Interviewer: The target is ribonuclease P protein component 4 from Thermoprotei.

Target sequence: MGFTRSKRILRDLVIQRIHILRDLSHEAIRRGDVELALVASSMIFRLSMRNSVRLPKEIKRGFCKKCRAPLIPGLTAMVRLRRKGSRKLRIVTCLLCWNIHRLELKQG

Starting antibody Fv, numbered sequentially along each chain: VH: QVQLVQSGAEVKKPGSSVKVSCKASGGSFSSLATHWVRQAPGQGLEWIGRIVPLLDNINYNQKFKGRATITADKSTSTAYMELSSLRSEDTAVYYCARPALERLLSLEYWGQGTLVTVSS VL: QIQLTQSPSSLSASVGDRVTITCSASSSVDYTYWYQQKPGKAPKAWIYYTSNLYSGVPSRFSGSGSGTDYTLTISSLQPEDFATYYCQQFYDRSLTFGGGTKVEIK

The two are predicted to dock like this:
């Protein structure tokens, strides 16, 4: 057993709040409020750190590693698919801080 | 309704520095890039660098690294570009420009330009 | 750092002519961006994402290309189109402009 009952309940509440904040961050960008989006993003990472709760991969990969902006293809992110040797890479550039993220594609 | 208003023309001696300002109104100043681009008389456009004030993210064209300093004041929505050790070939119109959020790789809004003349 | 070559550097054309301007990059890029500049004025954003016209840009303008080679075309040149056109690329965190193409009235 990795958790006590009270730790499991806390983890579930933290994850619920993280999903709400992720949705807020994305909606804020779509409405043009980048500052609110960044505040919401920072709160996600603070909640994860303070409560020792690992971020789900789909949430973690949705934000820039450098500036924490939500990565929305065609808006805050430029997505490229590149072949480097035998590997296929998904290259995501954050268009707010220009950091580049390289992800090896799984299952092609 | 983004508007960019730049400081006035300047005449400088070789070896001195110039600091050009760009005050933004409308839109999100601190969260989007402000770019600096120059154009020597009869010449093309040359990118100097950019700043994203909220993120303290600054990038320079390598040609200007060491001579150009780009800063911003979020409280006044004003970006600055300082160019040091001026030479006659630095005579140019200096522009600030900004993207719209919808098209971050395109410079949609431009200031009126600031003529900097470097002469002895 | 990427090199952009615009061709021609200048051209002289008559009203009604079809005009094509090319922009060649030293490395493959995803998109090109175009600007129109008239003397004494700041550049105006003209085309984004290679082929999309900014609001107010006449439909006689078009853009195309991929990889390293991109074009701006004016299908039937009008008096107000005499200007200098610049391509712009984004590569490795930097913006680079082409040398410009001056379109003059014959």
């Amino acid at each position: 057993m990795g958790f006590t009952r009270s730790k499991r309940i806390l983890r579930d509440l933290v994850i619920q709040r993280i999903h709400i904040l992720r949705d807020l961050s994305h909606e804020a960008i779509r409405r043009g409020d980048v500052e609110l989006a960044l505040v919401a993003s920072s709160m996600i990472f603070r909640l994860s750190m303070r409560n020792s709760v690992r971020l789900p991969k789909e949430i973690k990969r949705g934000f820039c590693k450098k500036c924490r902006a939500p990565l929305i293809p065609g808006l805050t992110a430029m997505v490229r698919l590149r072949r480097k040797g035998s590997r296929k890479l998904r290259i995501v550039t954050c268009l707010l801080c220009w950091n580049i993220h390289r992800l090896e594609l799984k299952q092609g | 309704q983004v508007q960019l208003v730049q400081s006035g023309a300047e005449v400088k001696k070789p070896g001195s520095s110039v600091k050009v300002s760009c005050k933004a109104s409308g839109g999100s100043f601190s969260s989007l890039a402000t770019h600096w681009v120059r154009q020597a008389p009869g010449q093309g456009l040359e990118w100097i660098g950019r700043i994203v004030p909220l993120l303290d993210n600054i990038n320079y064209n390598q040609k200007f690294k060491g001579r150009a300093t780009i800063t911003a004041d979020k409280s006044t929505s004003t970006a600055y570009m300082e160019l040091s050790s001026l030479r006659s070939e630095d005579t140019a119109v200096y522009y600030c420009a900004r993207p719209a959020l919808e098209r971050l790789l395109s410079l949609e809004y431009w200031g009126q330009g600031t003529l900097v003349t470097v002469s002895s | 750092q990427i090199q952009l070559t615009q061709s021609p550097s200048s051209l002289s054309a008559s009203v009604g002519d079809r005009v094509t301007i090319t922009c060649s990059a030293s490395s493959s890029v995803d998109y090109t961006y175009w600007y129109q500049q008239k003397p004494g004025k700041a550049p105006k954003a003209w085309i984004y994402y290679t082929s999309n016209l900014y609001s107010g840009v006449p439909s006689r303008f078009s853009g195309s290309g991929s990889g390293t080679d991109y074009t701006l075309t004016i299908s039937s040149l009008q008096p107000e189109d005499f200007a200098t056109y610049y391509c712009q690329q984004f590569y490795d965190r930097s913006l680079t402009f082409g040398g410009g193409t001056k379109v003059e009235i014959k």

Designer: All structures and outcomes here are computed predictions, and none has been tested experimentally.

Interviewer: With H: and L: marking the binder's heavy and light chains, and target residues unprefixed, what do H:S31K and H:L101Q do in the first trial?

Designer: The pair is predicted to bind far more weakly than the starting design. Originally, H:Ser31 in CDR-H1 rests against Val34, and H:Leu101 in CDR-H3 against Gly32 and Val34. Polar replacements may suit that patch poorly, but the variant has no reliable placement, and neither substitution can be blamed alone.

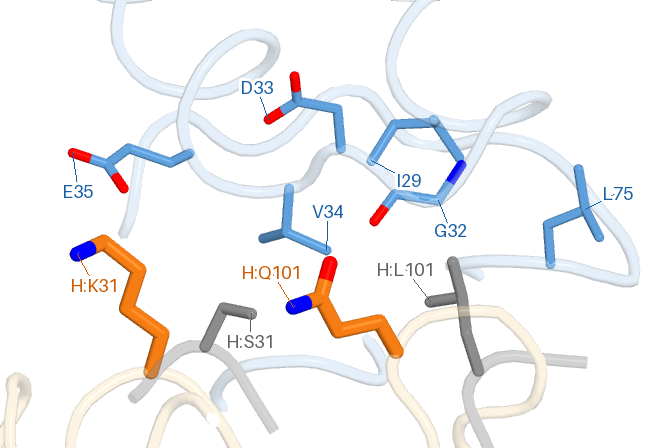
H:S31K and H:L101Q near Gly32 and Val34, with old side chains gray, new ones orange and target residues blue. Dashes in these pictures mark polar contacts in a single prediction; some don't hold up in repeat predictions, and the text doesn't count them.

Interviewer: What about H:L104Q, in CDR-H3?

Designer: It greatly underperforms the starting design in silico. H:Leu104 lies against the target's Leu95, whereas with glutamine the binding arrangement is uncertain. An amide is probably a poor substitute in a contact between two leucines.

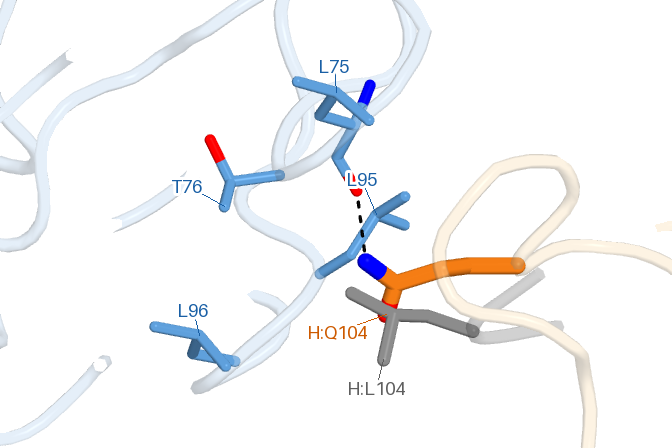
H:L104Q beside the target's Leu75, Thr76, Leu95 and Leu96.

Interviewer: And H:L104D at the same position?

Designer: This is also expected to be a much weaker binder, with no dependable model of the complex. Aspartate branches like leucine, but placing its charge against Leu95 would presumably carry a cost in lost hydration.

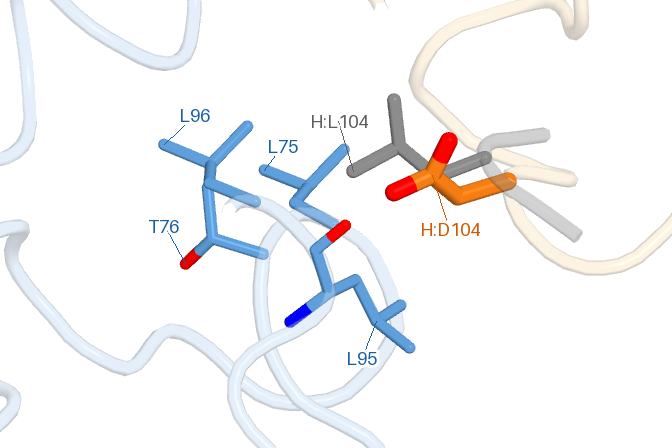
H:L104D with the target's Leu75, Leu95 and Leu96.

Interviewer: How does H:L105F fare together with L:F90S?

Designer: The combination is predicted to impair binding severely. In the starting design, H:Leu105 in CDR-H3 contacts Met78, Leu95 and Trp98, while L:Phe90 in CDR-L3 meets Met78 and Trp98. The new contacts cannot be assigned. Phenylalanine might crowd this hydrophobic cluster, serine might leave a hole in it, or both.

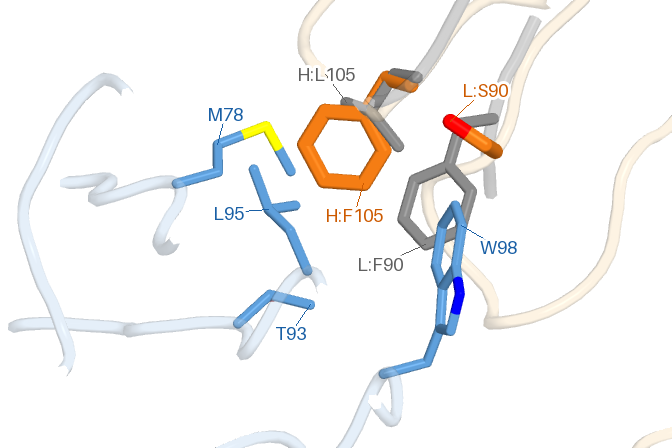
H:L105F and L:F90S around Met78, Thr93, Leu95 and Trp98.

Interviewer: Next come H:S30R, in CDR-H1, and L:F90Y.

Designer: They are predicted to be tolerated, about level with the starting design, and are not kept. H:Ser30 only grazes Glu35, whereas arginine forms a salt bridge with it. Tyrosine preserves the aromatic packing against Met78 and Trp98. The added charge pair brings no evident net gain, perhaps because water competes for both partners.

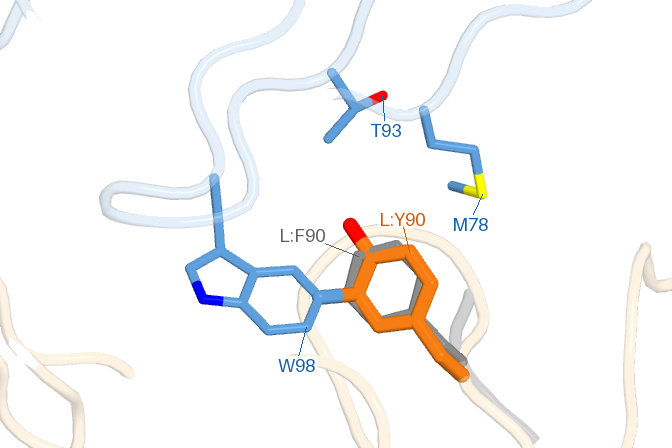
L:F90Y next to Met78, Thr93 and Trp98.

Interviewer: What happens with H:L104I?

Designer: It is predicted to be very damaging. The model no longer settles on a binding mode, so the Leu95 contact cannot be followed. Isoleucine matches leucine in size and greasiness but branches closer to the backbone, which suggests that shape matters here as well as hydrophobicity.

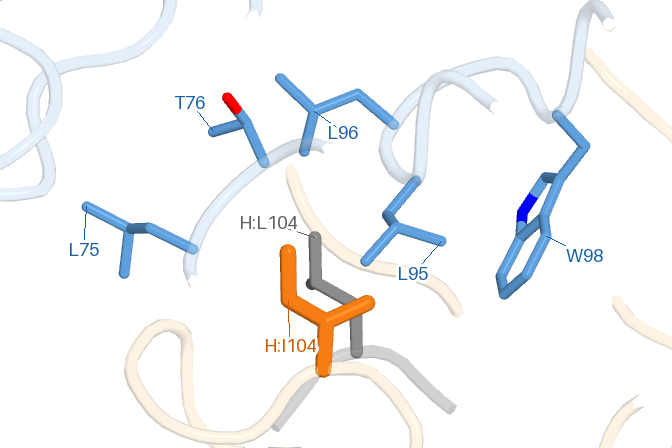
H:L104I among Leu75, Leu95, Leu96 and Trp98.

Interviewer: And H:L101Q paired with L:R93A?

Designer: Predicted binding is far weaker than for the starting design, and the complex is too uncertain to interpret. H:Leu101 originally covers Gly32 and Val34, and L:Arg93 in CDR-L3 hydrogen bonds to the Trp98 backbone. Both trials containing H:L101Q fare poorly, which casts suspicion on it, but neither isolates it.

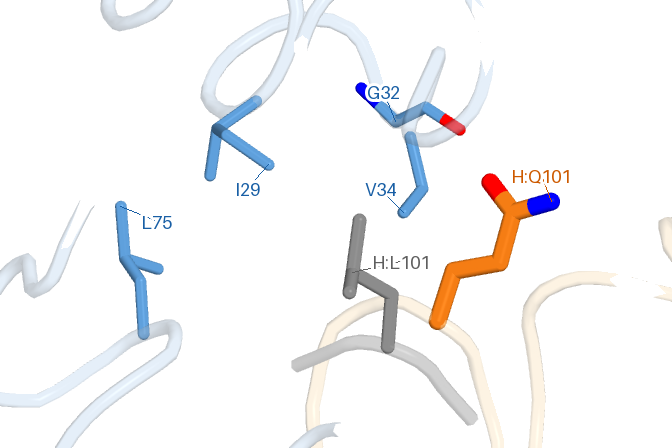
H:L101Q near Ile29, Gly32 and Val34.

Interviewer: What comes of H:N57Y with L:F90Y?

Designer: That variant underperforms by a wide margin in silico and lacks a trustworthy placement. H:Asn57 in CDR-H2 originally touches Cys97 and hydrogen bonds to its backbone, an arrangement a bulky ring might disrupt. The earlier tolerance of L:F90Y points toward H:N57Y, although a different partner accompanies it there.

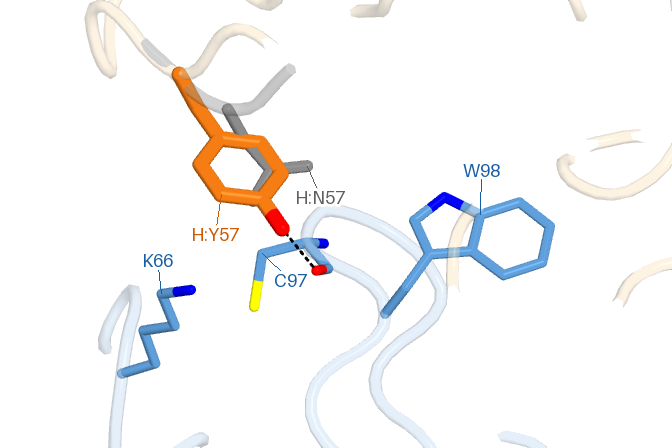
H:N57Y beside Lys66, Cys97 and Trp98.

Interviewer: How about H:L55I with H:E102G?

Designer: This pair is predicted to bind far more tightly and becomes the best design so far. In CDR-H2, H:Ile55 keeps leucine's contacts with Cys67, Leu96 and Cys97. In CDR-H3, H:Gly102 only brushes Gly74 and Leu75, as glutamate does.

The contact changes lie elsewhere. Framework residue H:Trp47 and CDR-H2 residue H:Asn59 now meet Trp98, and H:Arg50 gains a hydrogen bond to the Leu96 backbone, while H:Leu101 leaves Val34. Altered branching or a more flexible loop may let the antibody seat better, but the credit belongs to the pair.

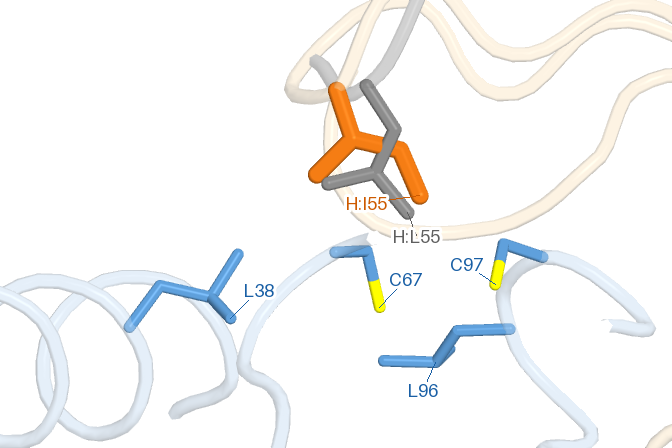
H:L55I with Leu38, Cys67, Leu96 and Cys97.

Interviewer: On that background, what do H:L104N and H:L105V do?

Designer: They are predicted to impair binding greatly. H:Asn104 retains the Leu95 contact and adds a hydrogen bond to the Leu75 backbone. However, the shorter H:Val105 hardly reaches Leu95 and Trp98, where leucine sits snugly, and L:Asp30 loses contact with Met78. The new bond apparently cannot make up for reduced hydrophobic packing.

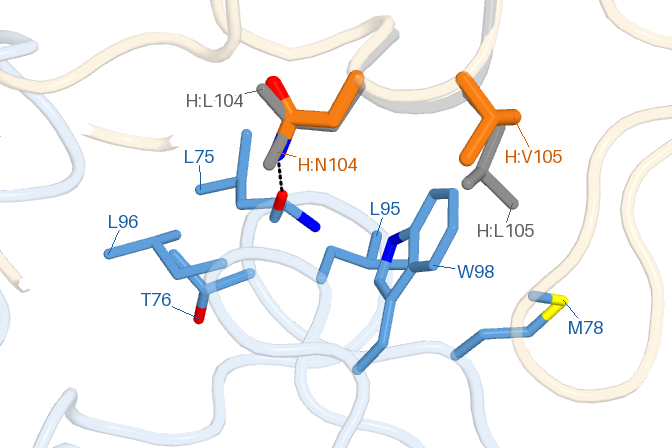
H:L104N and H:L105V around Leu75, Met78, Leu95 and Trp98.

Interviewer: What about H:R50F plus L:D30E?

Designer: A much weaker binder is expected, with no clear docking arrangement. In the best design so far, H:Arg50 in CDR-H2 bonds to the Leu96 backbone and lies against Trp98. L:Asp30 in CDR-L1 touches Met78 and forms a salt bridge with Arg80. Phenylalanine's side chain cannot donate that hydrogen bond, and glutamate carries its charge farther out, so either could contribute.

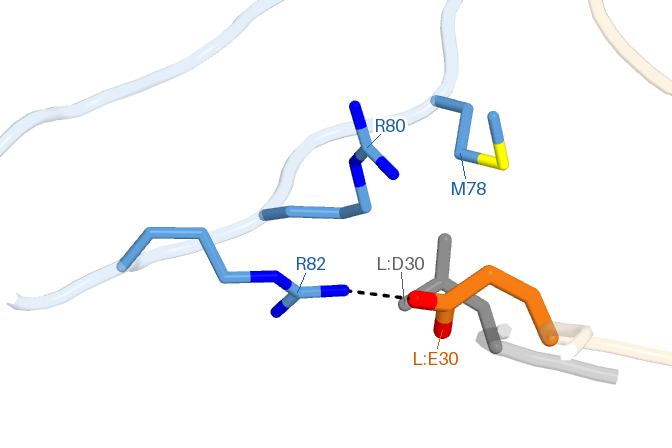
L:D30E near Met78, Arg80 and Arg82.

Interviewer: And H:L105P with L:R93Y?

Designer: This plainly underperforms the best design so far in silico. Proline loses leucine's Trp98 contact and only skims Leu95. Tyrosine still meets Trp98 but gives up arginine's hydrogen bond to its backbone and the contact with Ile100.

Elsewhere, L:Tyr31 gains Met78, L:Phe90 gains Leu95 and L:Tyr91 gains Arg80, while H:Ile55 loses Leu96 and L:Asp30 loses Met78. The added light-chain packing seems insufficient to cover the losses.

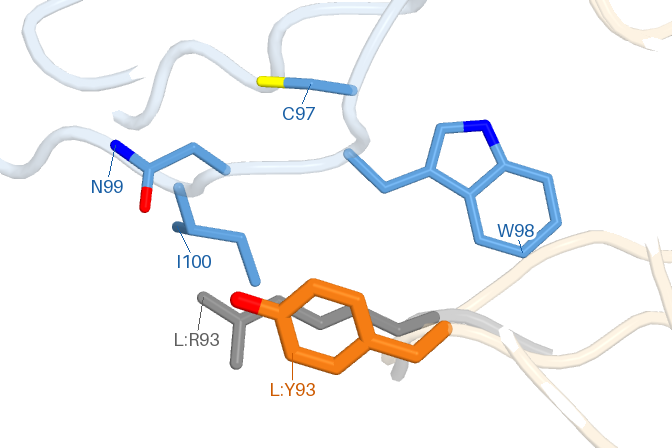
L:R93Y beside Trp98, Asn99 and Ile100.

Interviewer: What does H:L101N do alone?

Designer: It is predicted to be tolerated, with essentially no change, and is not carried forward. Leucine rests on Gly32, which asparagine scarcely touches. With its Val34 contact already gone, this position may contribute little, so the earlier glutamine trials do not establish a general need for leucine.

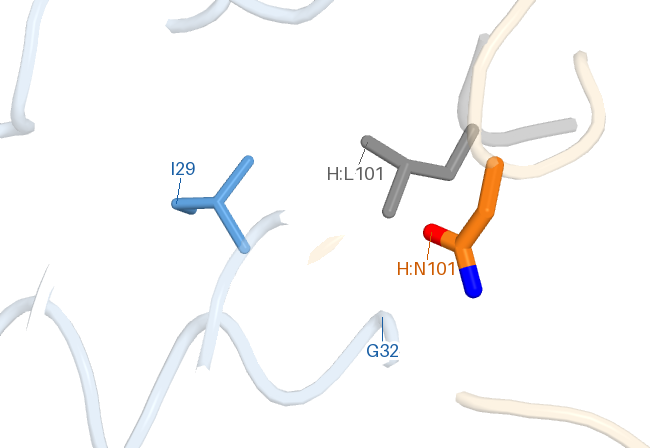
H:L101N near Ile29 and Gly32.

Interviewer: How do H:S31L and L:F90Y fare?

Designer: Together they are predicted to be highly damaging. H:Leu31 keeps serine's Val34 contact and adds Leu96, but L:Tyr90 retains only Trp98, losing Met78 and Thr93. H:His35, H:Trp47 and H:Arg50 all lose their packing against Trp98, and L:Arg93 approaches the likewise positive Lys66. Extra bulk may shift the antibody off its preferred seat.

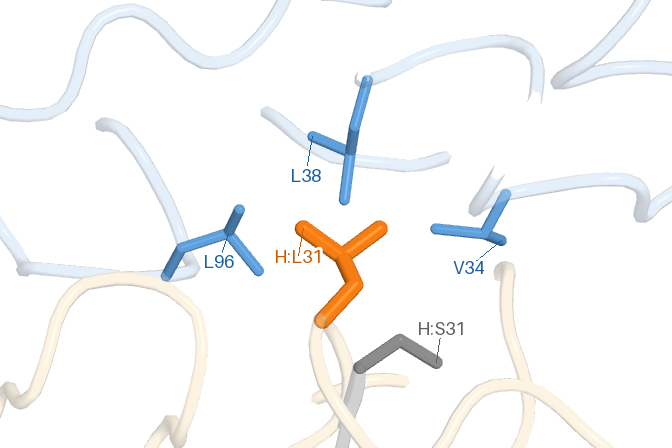
H:S31L with Val34, Leu38 and Leu96.

Interviewer: What about H:A33G, in CDR-H1?

Designer: It is predicted to improve binding and is kept in the best design so far. Neither alanine nor glycine consistently touches the target. Elsewhere, H:Leu54 gains contact with Val34, and H:Leu101 leaves Gly32. Removing a methyl group might let neighboring loops adjust, though the contacts do not really explain the gain.

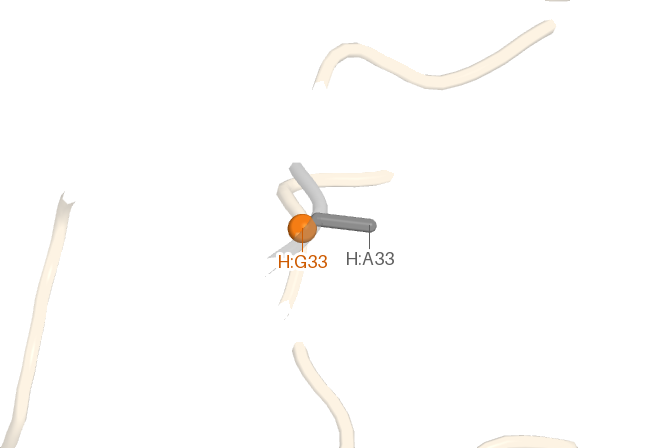
H:A33G, with no target residue close enough to be drawn.

Interviewer: From there, what does H:L104K do?

Designer: The variant is predicted to bind far more weakly. Lysine keeps the Leu95 contact and also reaches Met78, so lost contacts are no explanation. Its charge is probably unwelcome beside these nonpolar side chains.

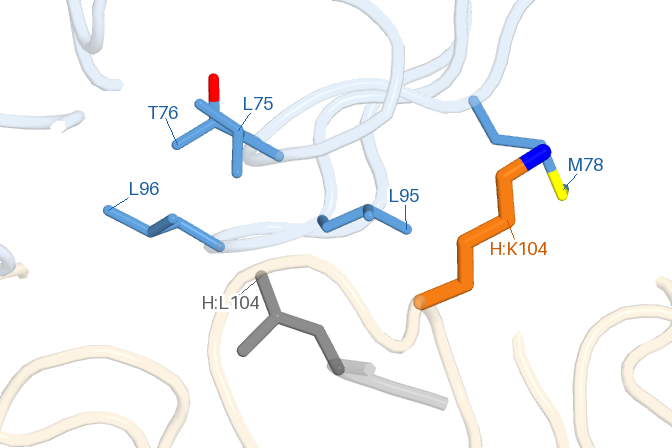
H:L104K among Leu75, Met78, Leu95 and Leu96.

Interviewer: And H:R50L with H:N57L?

Designer: They heavily underperform the best design so far in silico, leaving the antibody's position unresolved. Beforehand, H:Arg50 engages Trp98 and the Leu96 backbone, and H:Asn57 touches Cys97. Leucine side chains offer no hydrogen bonds, and this target loop may need polar partners for its backbone.

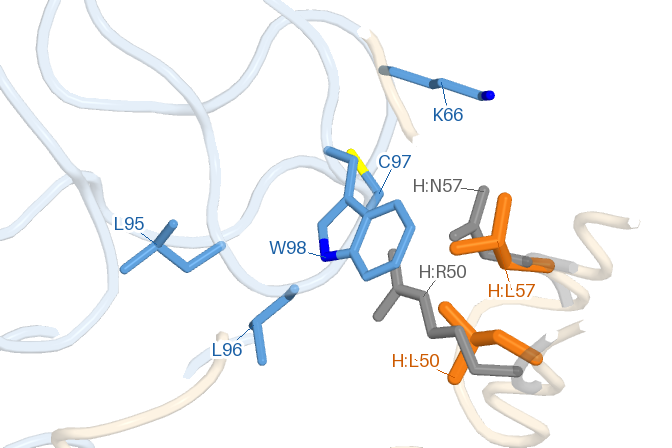
H:R50L and H:N57L around Leu96, Cys97 and Trp98.

Interviewer: Which design is best overall?

Designer: The one carrying H:A33G, H:L55I and H:E102G, which is expected to be a far stronger binder than the start and has a confidently modelled interface.

Final design: VH: QVQLVQSGAEVKKPGSSVKVSCKASGGSFSSLGTHWVRQAPGQGLEWIGRIVPLIDNINYNQKFKGRATITADKSTSTAYMELSSLRSEDTAVYYCARPALGRLLSLEYWGQGTLVTVSS VL: QIQLTQSPSSLSASVGDRVTITCSASSSVDYTYWYQQKPGKAPKAWIYYTSNLYSGVPSRFSGSGSGTDYTLTISSLQPEDFATYYCQQFYDRSLTFGGGTKVEIK

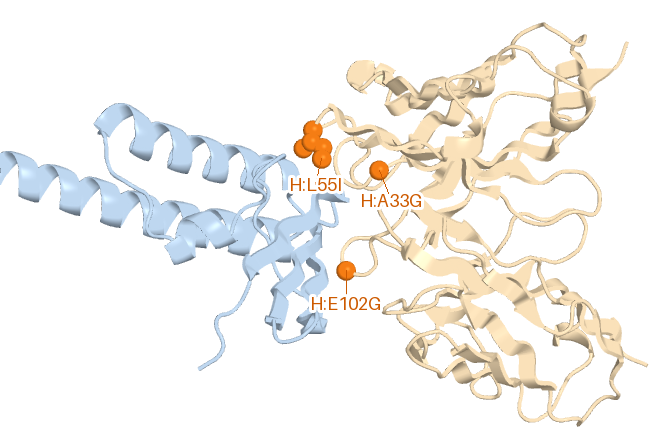
The final complex, with the target pale blue, the binder pale orange and side chains that differ from the start as orange spheres.

Interviewer: So what does this target want from a binder?

Designer: The predictions favor close hydrophobic packing over Met78, Leu95 and Trp98, supplied by H:Leu104, H:Leu105 and the aromatic L:Phe90. H:His35, H:Trp47, H:Asn59 and L:Leu95 help surround Trp98. The clearest preference is for H:Leu104, where polar, charged and even isomeric replacements fare badly. Nearby, aliphatic H:Leu54 covers Val34 and Leu38, and H:Ile55 covers Cys67, Leu96 and Cys97.

On the less direct evidence of paired substitutions, they also favor H:Arg50 and L:Arg93 bonding to the target backbone, H:Asn57 beside Cys97, and L:Asp30 opposite Arg80. Small residues appear to suit H:31, H:33 and H:102, though only H:Gly33 is isolated, while H:101 has some latitude.

They argue against resizing the central hydrophobic residues or removing the backbone's polar partners. An extra contact alone is no assurance of tighter predicted binding.